Editing a minibinder against a Streptomyces adenylate cyclase

The starting design is a 73-residue, three-helix minibinder that lays its first helix across strands and loops of a Streptomyces adenylate cyclase. All structures and binding outcomes here come from computation, not measurement.

Target sequence, possibly a single domain: MVVTDGPLSRPVPVALRYEPGAEPPSVRFVLPAGSWTFPRTVLERGLRFPAHGDEVDVWPCGRVQTVVEFHSPEGTSVVQFDSSALRSFLRRTYAATPVTR

Starting binder sequence: NAVSDLTRWLEIRAPFSNINLEKAGKSEKDVEALREEMRSDLEELIEEYGITDEKDKELLFSVKESLIELIAQ

Computed backbone of the complex, before any changes:
Amino acid sequence: MVVTDGPLSRPVPVALRYEPGAEPPSVRFVLPAGSWTFPRTVLERGLRFPAHGDEVDVWPCGRVQTVVEFHSPEGTSVVQFDSSALRSFLRRTYAATPVTR
Amino acid sequence: NAVSDLTRWLEIRAPFSNINLEKAGKSEKDVEALREEMRSDLEELIEEYGITDEKDKELLFSVKESLIELIAQ
Repeated sequence: MVVTDGPLSRPVPVALRYEPGAEPPSVRFVLPAGSWTFPRTVLERGLRFPAHGDEVDVWPCGRVQTVVEFHSPEGTSVVQFDSSALRSFLRRTYAATPVTR
Repeated sequence: NAVSDLTRWLEIRAPFSNINLEKAGKSEKDVEALREEMRSDLEELIEEYGITDEKDKELLFSVKESLIELIAQ
């Protein structure tokens, strides 16, 4: 999902991936600045209450917007997401049947 | 720390909310709606975090109001 970053609206390419084999099951956000993997539950909680993962903070900003801070030694990326897009992603991760190979 | 976490939350939410209001034309009515929404959400988070110290609550609401005043300018 491409979302605004900073005080001006500009698209930021973000790929969301679900990693069910991680322990605990995790989500991965891939940005131009890097990628961050953290528990799916942190994203779920962050839609309603501030939630913190390793190098990631998820901040609810009303019911429509969610802001995620992605930390690295080189700085912090702050990206605003449409909350509905994140909920749709999470719903798909629960509806997916794990592929056993 | 709960107080610092909620202070950071306010500092994140207010400017992003303002950016979205500015895109929509930022009426006085929109700013007042944001004020009430942030007050309600802060009250809910104070309860969720279990903050009972009155000085801590006063600080958090003071920060919220200061941020809203900047948006209202």

On the binder's helix 1, Asp5, Arg8, Trp9 and Ile12 gather around target Trp59, while Phe16 rests on target Val67, Val78 and Gln80. From helix 2, Leu45 and Glu48 lean on target Phe49. Each step edits the baseline, the best design so far, and is judged against it. Edited residues are always the binder's.

Step 1. What does D5S + I12R + I19M + K23R do? On the target, Asp5 hydrogen-bonds to His52, Ile12 covers Trp59, Val67 and Glu69, Ile19 touches Pro7, and Lys23 hydrogen-bonds to Ser9.

Result: Predicted affinity decreases sharply, and no reliable pose emerges. Putting a charge on the largely nonpolar patch under position 12 may be costly, though any of the edits could contribute.

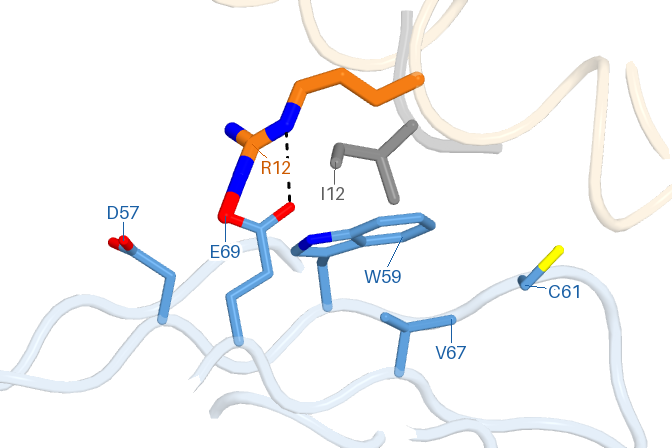
I12R near target Trp59, Val67 and Glu69, with the old side chain gray, the new one orange and target residues blue. Throughout, dashed lines are the polar contacts of just the one model drawn; the text counts only contacts that most of the models share.

Step 2. How does D5E + T7I fare? Asp5 lies against target His52 and Trp59, while Thr7 has no lasting target contact.

Result: The design is predicted to bind more tightly and becomes the baseline. Glu5 keeps the same partners, and Ile7 stays off the target. Longer reach or better helix formation may help, but the contacts do not explain the gain.

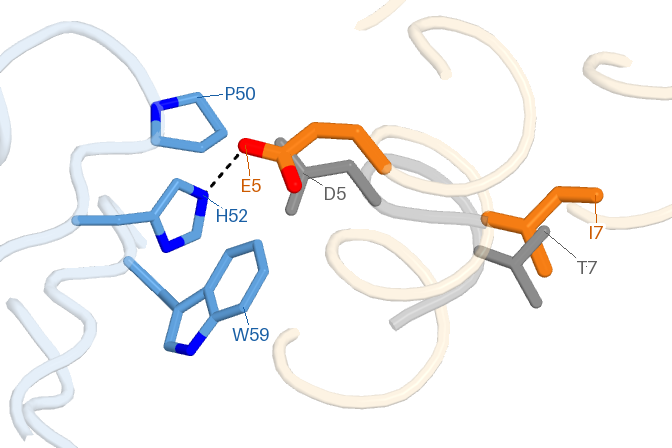
D5E + T7I with target Pro50, His52 and Trp59.

Step 3. What follows from E5V + F16K + K23W? Glu5 hydrogen-bonds to target His52, Phe16 covers target Val67 and Val78, and Lys23 now only grazes target Ser9.

Result: The modelled interaction gets much weaker, with no dependable placement. Valine's side chain cannot hydrogen-bond and lysine is a poor partner for nonpolar valines, so both edits are suspects.

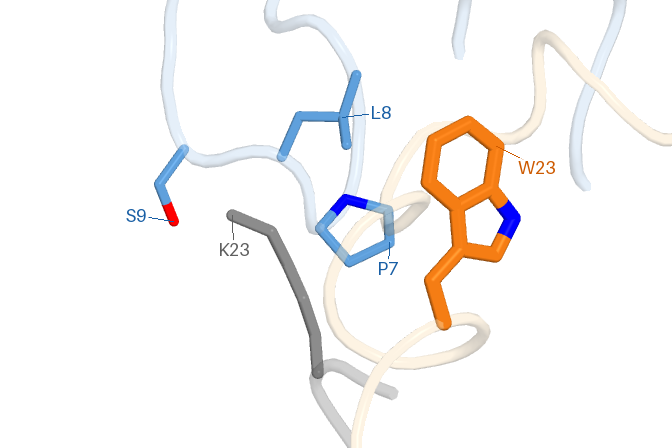
K23W, laid onto the earlier pose, near target Pro7, Leu8 and Ser9.

Step 4. Consider E5N + E37I + E48W. Glu5 meets target His52 and Trp59, Glu37 brushes target Gly62 and Arg63, and Glu48 forms a salt bridge with target Arg45. What happens?

Result: This combination is computed to be highly unfavorable, and its pose is uncertain. Removing three acids probably suits this arginine-bearing surface badly.

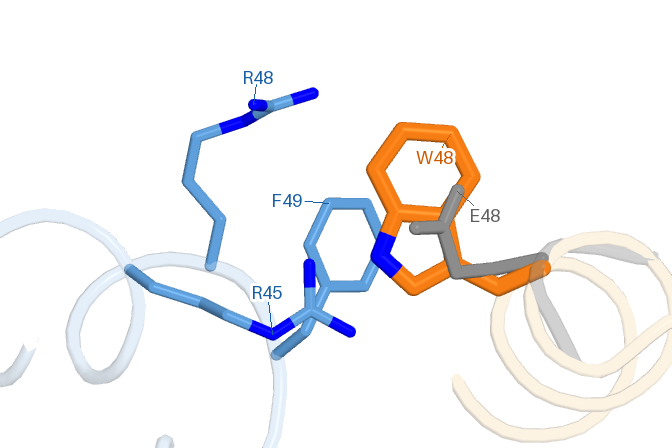
E48W, laid onto the earlier pose, near target Arg45, Arg48 and Phe49.

Step 5. What is the effect of R13Y + K64F + I68M? Arg13 rests on target loop residue Cys61. Lys64 and Ile68, on helix 3, sit away from the interface.

Result: Predicted affinity increases, and all three edits enter the baseline. Tyr13 covers target Cys61 and Gly62 and hydrogen-bonds to the Gly62 backbone, while binder Glu37 gains a hydrogen bond to the target Arg63 backbone. A flat ring plausibly suits the exposed glycine, although the helix 3 edits, still out of contact, may act indirectly.

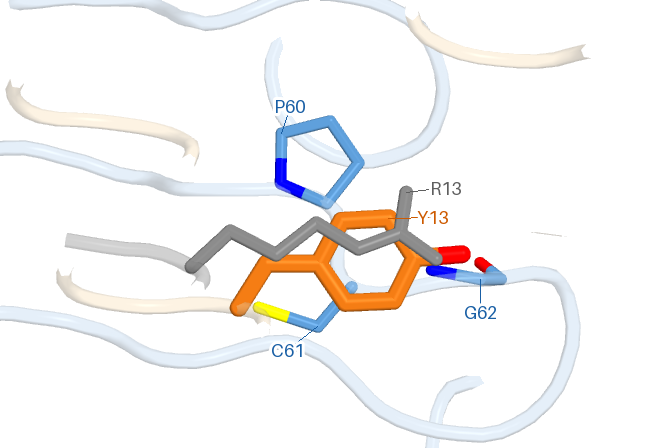
R13Y with target Pro60, Cys61 and Gly62.

Step 6. Where does E5S + R8W + D41K lead? Glu5 touches target Pro50, His52 and Trp59. Arg8 lies on target Trp59 and pairs with target Glu69, and Asp41 skims target Gly62.

Result: The variant is predicted to bind far more weakly and has no trustworthy pose. Tryptophan cannot supply Arg8's salt bridge, and Lys41 might be repelled by target Arg63.

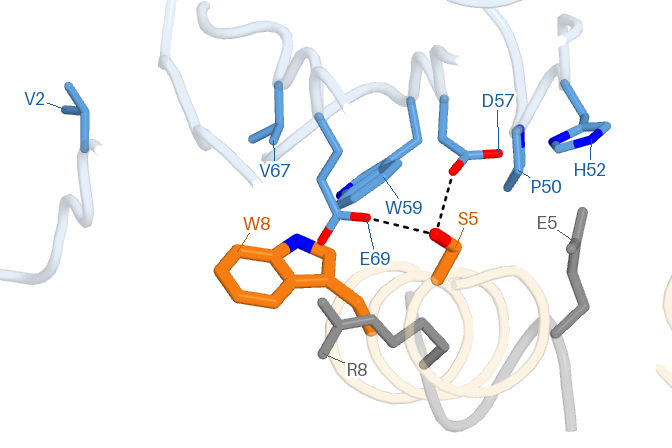
R8W + E5S near target His52, Trp59 and Glu69.

Step 7. What about R8Y + Y13W + N20Q? Arg8 pairs with target Glu69, Tyr13 holds the target Gly62 backbone, and Asn20 hydrogen-bonds to target Gln80.

Result: A large decrease in affinity is predicted, with the binder's position unresolved. Losing the charge at 8 is again a candidate cause, as is the bulkier ring at 13.

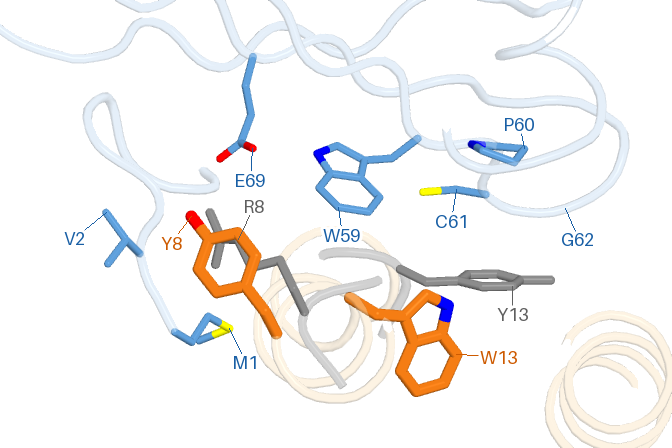
Y13W + R8Y, laid onto the earlier pose, near target Trp59, Gly62 and Glu69.

Step 8. How does E5A + F16M + I19S + E44D compare? On the target, Glu5 bonds to His52, Phe16 covers Val67, Val78 and Gln80, and Ile19 meets Pro7. Glu44 has no regular partner.

Result: The modelled interaction gets far weaker, and no convincing complex forms. The three helix 1 edits all shrink contacting side chains, which probably leaves less surface buried.

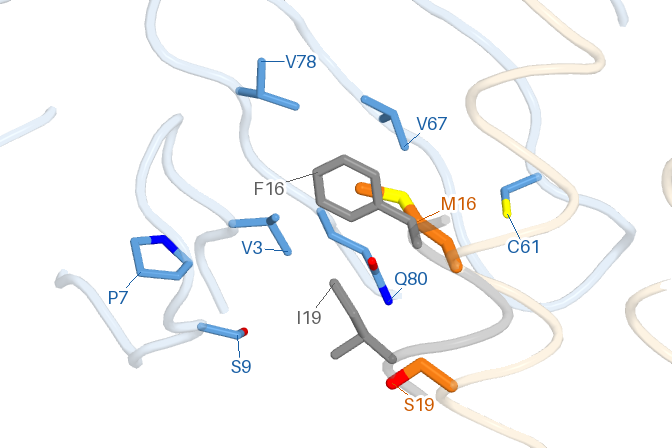
F16M + I19S near target Pro7, Val67, Val78 and Gln80.

Step 9. What comes of E5D + F16S + E44W + E48G? Glu5 and Phe16 hold their helix 1 contacts, Glu44 is free, and Glu48 engages target Arg45 and Phe49.

Result: These edits are computed to be strongly unfavorable, leaving the pose in doubt. Aspartate at 5 was compatible with the starting pose, so suspicion falls more on the lost ring at 16 and on glycine, which removes a salt bridge and tends to loosen helices.

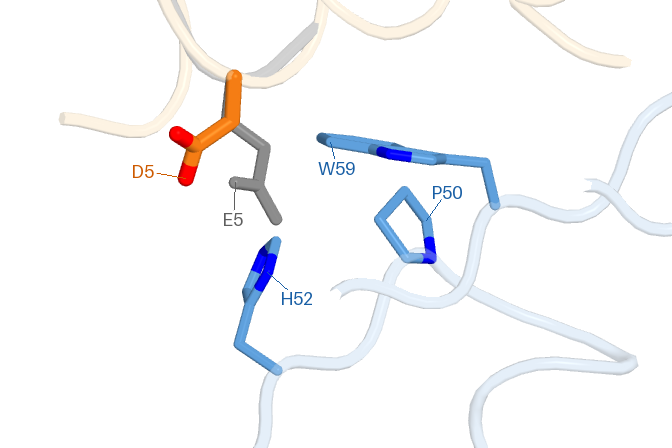
E5D, laid onto the earlier pose, near target Pro50, His52 and Trp59.

Step 10. What does E36K + S66E do? Neither Glu36 on helix 2 nor Ser66 on helix 3 consistently touches the target.

Result: Predicted affinity is about the same, and the baseline stands. Binder Glu5 slips off target Trp59, but both new residues stay clear of the target, which likely explains why their charges matter little.

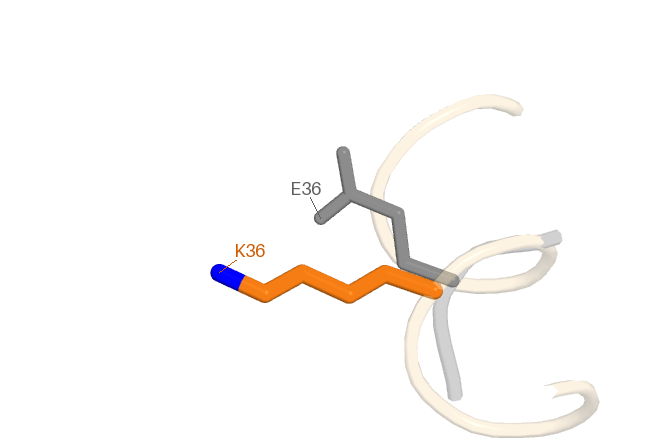
E36K, with no target residue close enough to draw.

Step 11. And E11Q + E37D? Glu11 has no stable target contact, while Glu37 hydrogen-bonds to the target Arg63 backbone.

Result: The modelled interaction is essentially unchanged, so neither edit is kept. Gln11 makes no contact and the shorter Asp37 loses the hydrogen bond, suggesting that this bond is dispensable.

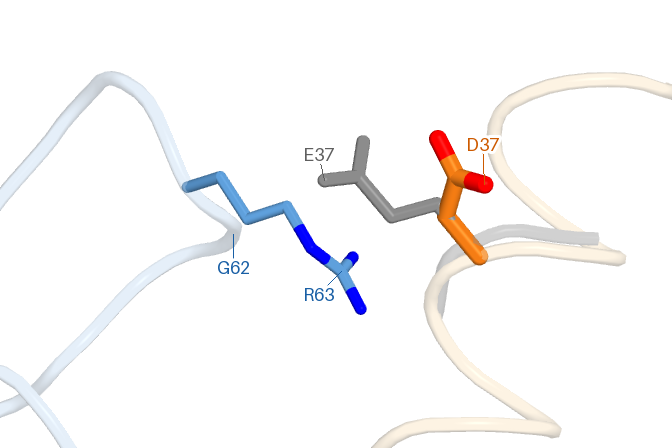
E37D near target Gly62 and Arg63.

Step 12. What happens with Y13K + I19Y? Tyr13 lies over target Cys61 and Gly62, and Ile19 against target Pro7.

Result: The pair is predicted to bind much more weakly, with no settled pose. Lysine gives up the ring, but the similarly charged arginine held a pose earlier, so crowding by Tyr19 may share the blame.

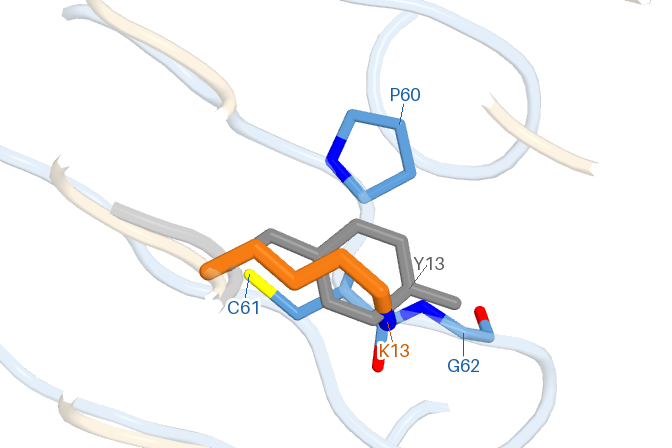
Y13K near target Pro60, Cys61 and Gly62.

Step 13. How does V3I + E11Q + P15Y + L45V fare? Val3, Glu11 and Pro15 make no sustained target contact. Leu45 sits on target Phe49 and Pro50.

Result: The modelled interaction gets stronger, and all four edits join the baseline. Ile3 and Gln11 remain free, Tyr15 grazes target Thr4, and Val45 keeps only target Phe49. Binder Glu44 gains target Phe49 and a salt bridge to target Arg48, binder Asn20 switches from target Gln80 to Gln65, and binder Glu5 leaves target Pro50. Removing proline may regularize helix 1, and a smaller residue at 45 may let helix 2 resettle, but neither is tested alone.

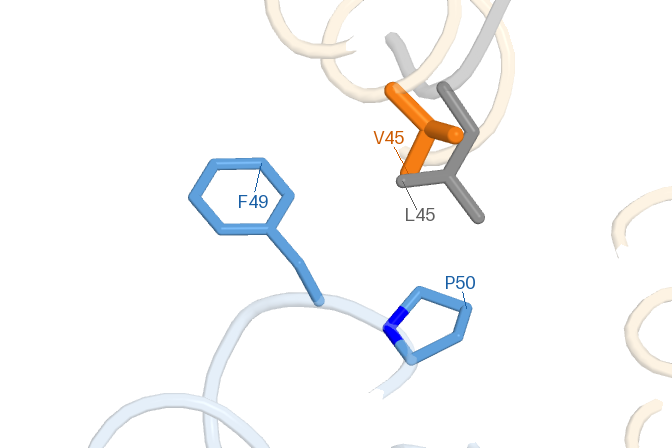
L45V with target Phe49 and Pro50.

Step 14. What is the effect of I12V + N20I? Ile12 covers target Trp59 and Val67, and Asn20 hydrogen-bonds to target Gln65.

Result: Little change in affinity is predicted, and the baseline stays. Val12 keeps both partners, Ile20 only brushes target Gln65, and binder Glu44 loses its salt bridge. A smaller branched side chain seems sufficient at 12, and neither lost polar contact looks essential.

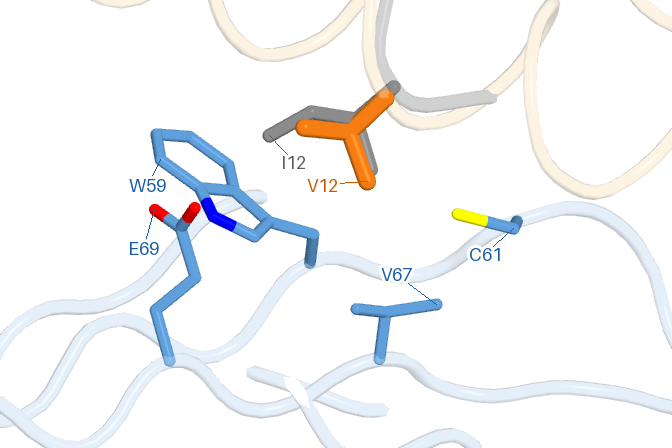
I12V with target Trp59, Cys61, Val67 and Glu69.

Step 15. Where does E5D + Y13E + V45L lead? On the target, Glu5 meets His52 and Trp59, Tyr13 covers Cys61 and Gly62, and Val45 touches Phe49.

Result: Predicted affinity decreases greatly. Asp5 keeps target His52 but loses Trp59. Glu13 retains the backbone hydrogen bond and target Cys61, yet no longer covers Gly62. Leu45 still meets target Phe49 and binder Glu37 gains contact with target Arg63, but binder Glu44 loses both partners and binder Tyr49 loses its bond to target Pro50. Hydrogen bonds at 5 and 13 apparently cannot offset these scattered losses.

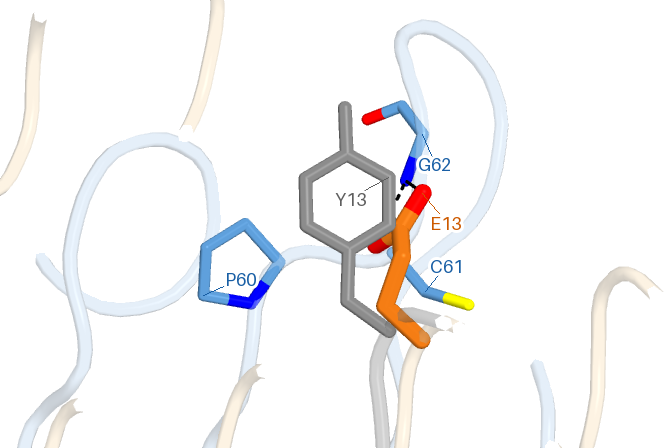
Y13E with target Pro60, Cys61 and Gly62.

Step 16. What follows from E37D + Y49R? Glu37 and Tyr49 hydrogen-bond to the target backbone at Arg63 and Pro50, respectively.

Result: The change is computed to be roughly neutral and is not adopted. Asp37 loses its bond, while Arg49 keeps one despite approaching the like-charged target Arg45. Binder Asp41 and Glu44 lose their salt bridges to target Arg63 and Arg48, and Glu44 leaves target Phe49. The contacts do not explain why this costs so little.

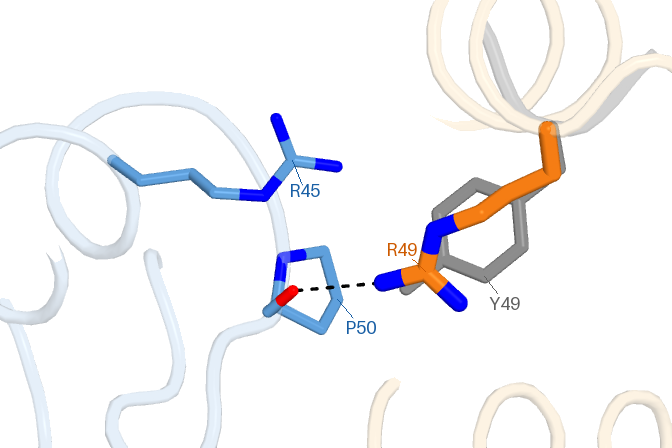
Y49R with target Arg45 and Pro50.

Step 17. What about E5H + R8W + Y13W + S17Q? Glu5, Arg8 and Tyr13 engage target His52, Glu69 and Gly62, respectively, and Ser17 lightly touches target Cys61 and Gln65.

Result: The design is predicted to bind far more weakly and cannot be placed reliably. Three polar contacts are at risk together, and the larger rings may not fit.

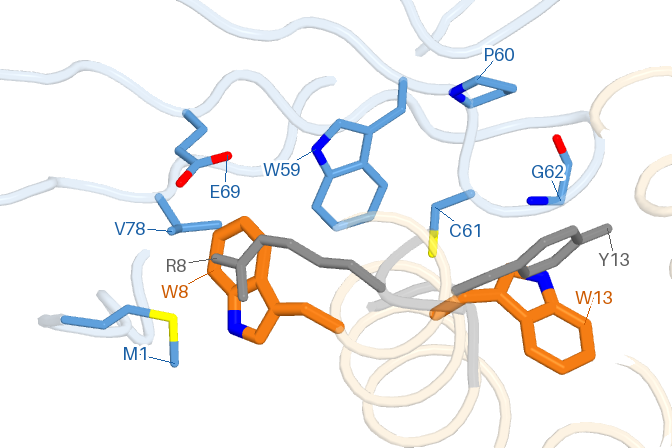
Y13W + R8W near target Trp59, Cys61, Gly62 and Glu69.

Step 18. How does L6D + R8Y compare? Leu6 grazes target Pro50, while Arg8 lies on target Trp59 and pairs with Glu69.

Result: The modelled interaction gets much weaker, without a credible pose. Every variant with a ring at 8 has gone this way, pointing to a need for arginine, though Asp6 could also disturb the binder's fold.

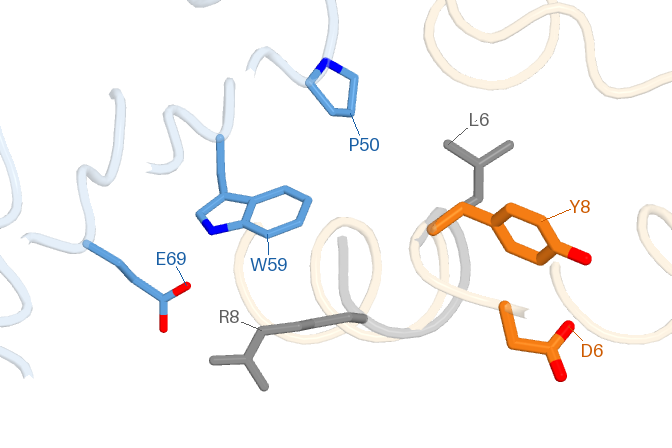
R8Y + L6D, laid onto the earlier pose, near target Pro50, Trp59 and Glu69.

Step 19. What does I12F + Y13L + E44M do? On the target, Ile12 covers Trp59 and Val67, Tyr13 holds Cys61 and Gly62, and Glu44 engages Arg48 and Phe49.

Result: Predicted affinity decreases. Phe12 adds target Glu69, and the backbone of binder Phe16 bonds to target Gln65. However, Leu13 keeps only target Cys61, Met44 just skims target Phe49, and binder Glu37 and Val45 lose their contacts. The extra bulk at 12 apparently does not repay the losses elsewhere.

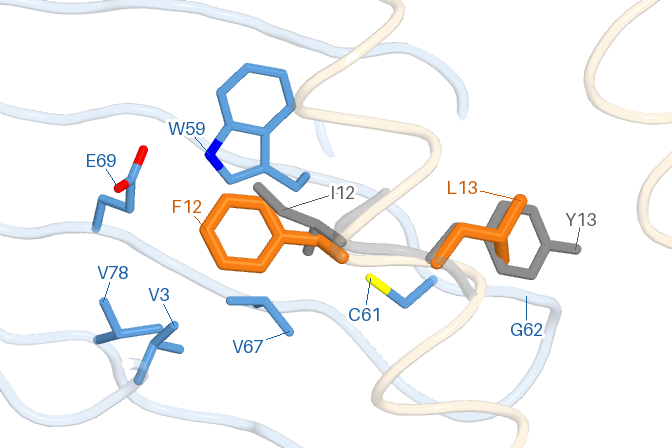
I12F + Y13L with target Trp59, Cys61, Gly62 and Val67.

The best design is the baseline from step 13, which also carries the edits of steps 2 and 5. It has a confidently modelled interface and is predicted to bind much more tightly than the start.

Final binder sequence: NAISELIRWLQIYAYFSNINLEKAGKSEKDVEALREEMRSDLEEVIEEYGITDEKDKELLFSVFESLMELIAQ

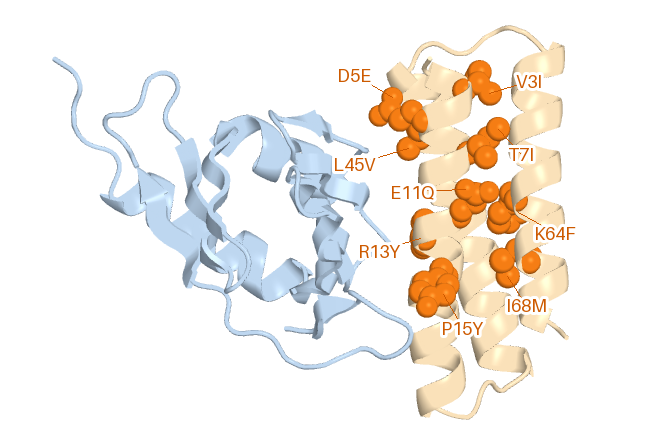
The final complex, with the target pale blue, the binder pale orange and side chains that differ from the start as orange spheres.

The predictions favor a binder whose helix 1 carries the interface. Around target Trp59, that means glutamate at 5 to reach His52, arginine at 8 to pair with Glu69, the never-edited Trp9, and a branched nonpolar residue at 12. Further along, they favor tyrosine at 13 over target Cys61 and Gly62, and phenylalanine at 16 on target Val67 and Val78. On helix 2, the favored design sets valine at 45 against target Phe49 and acids at 41, 44 and 48 opposite target Arg63, Arg48 and Arg45, although the first two salt bridges and the hydrogen bonds from 20 and 37 appear expendable.

The predictions argue against rings at 8, a positive charge at 12, and replacing Glu5, Tyr13, Phe16, Ile19 or Glu48. Because every step combines edits, each preference remains an inference.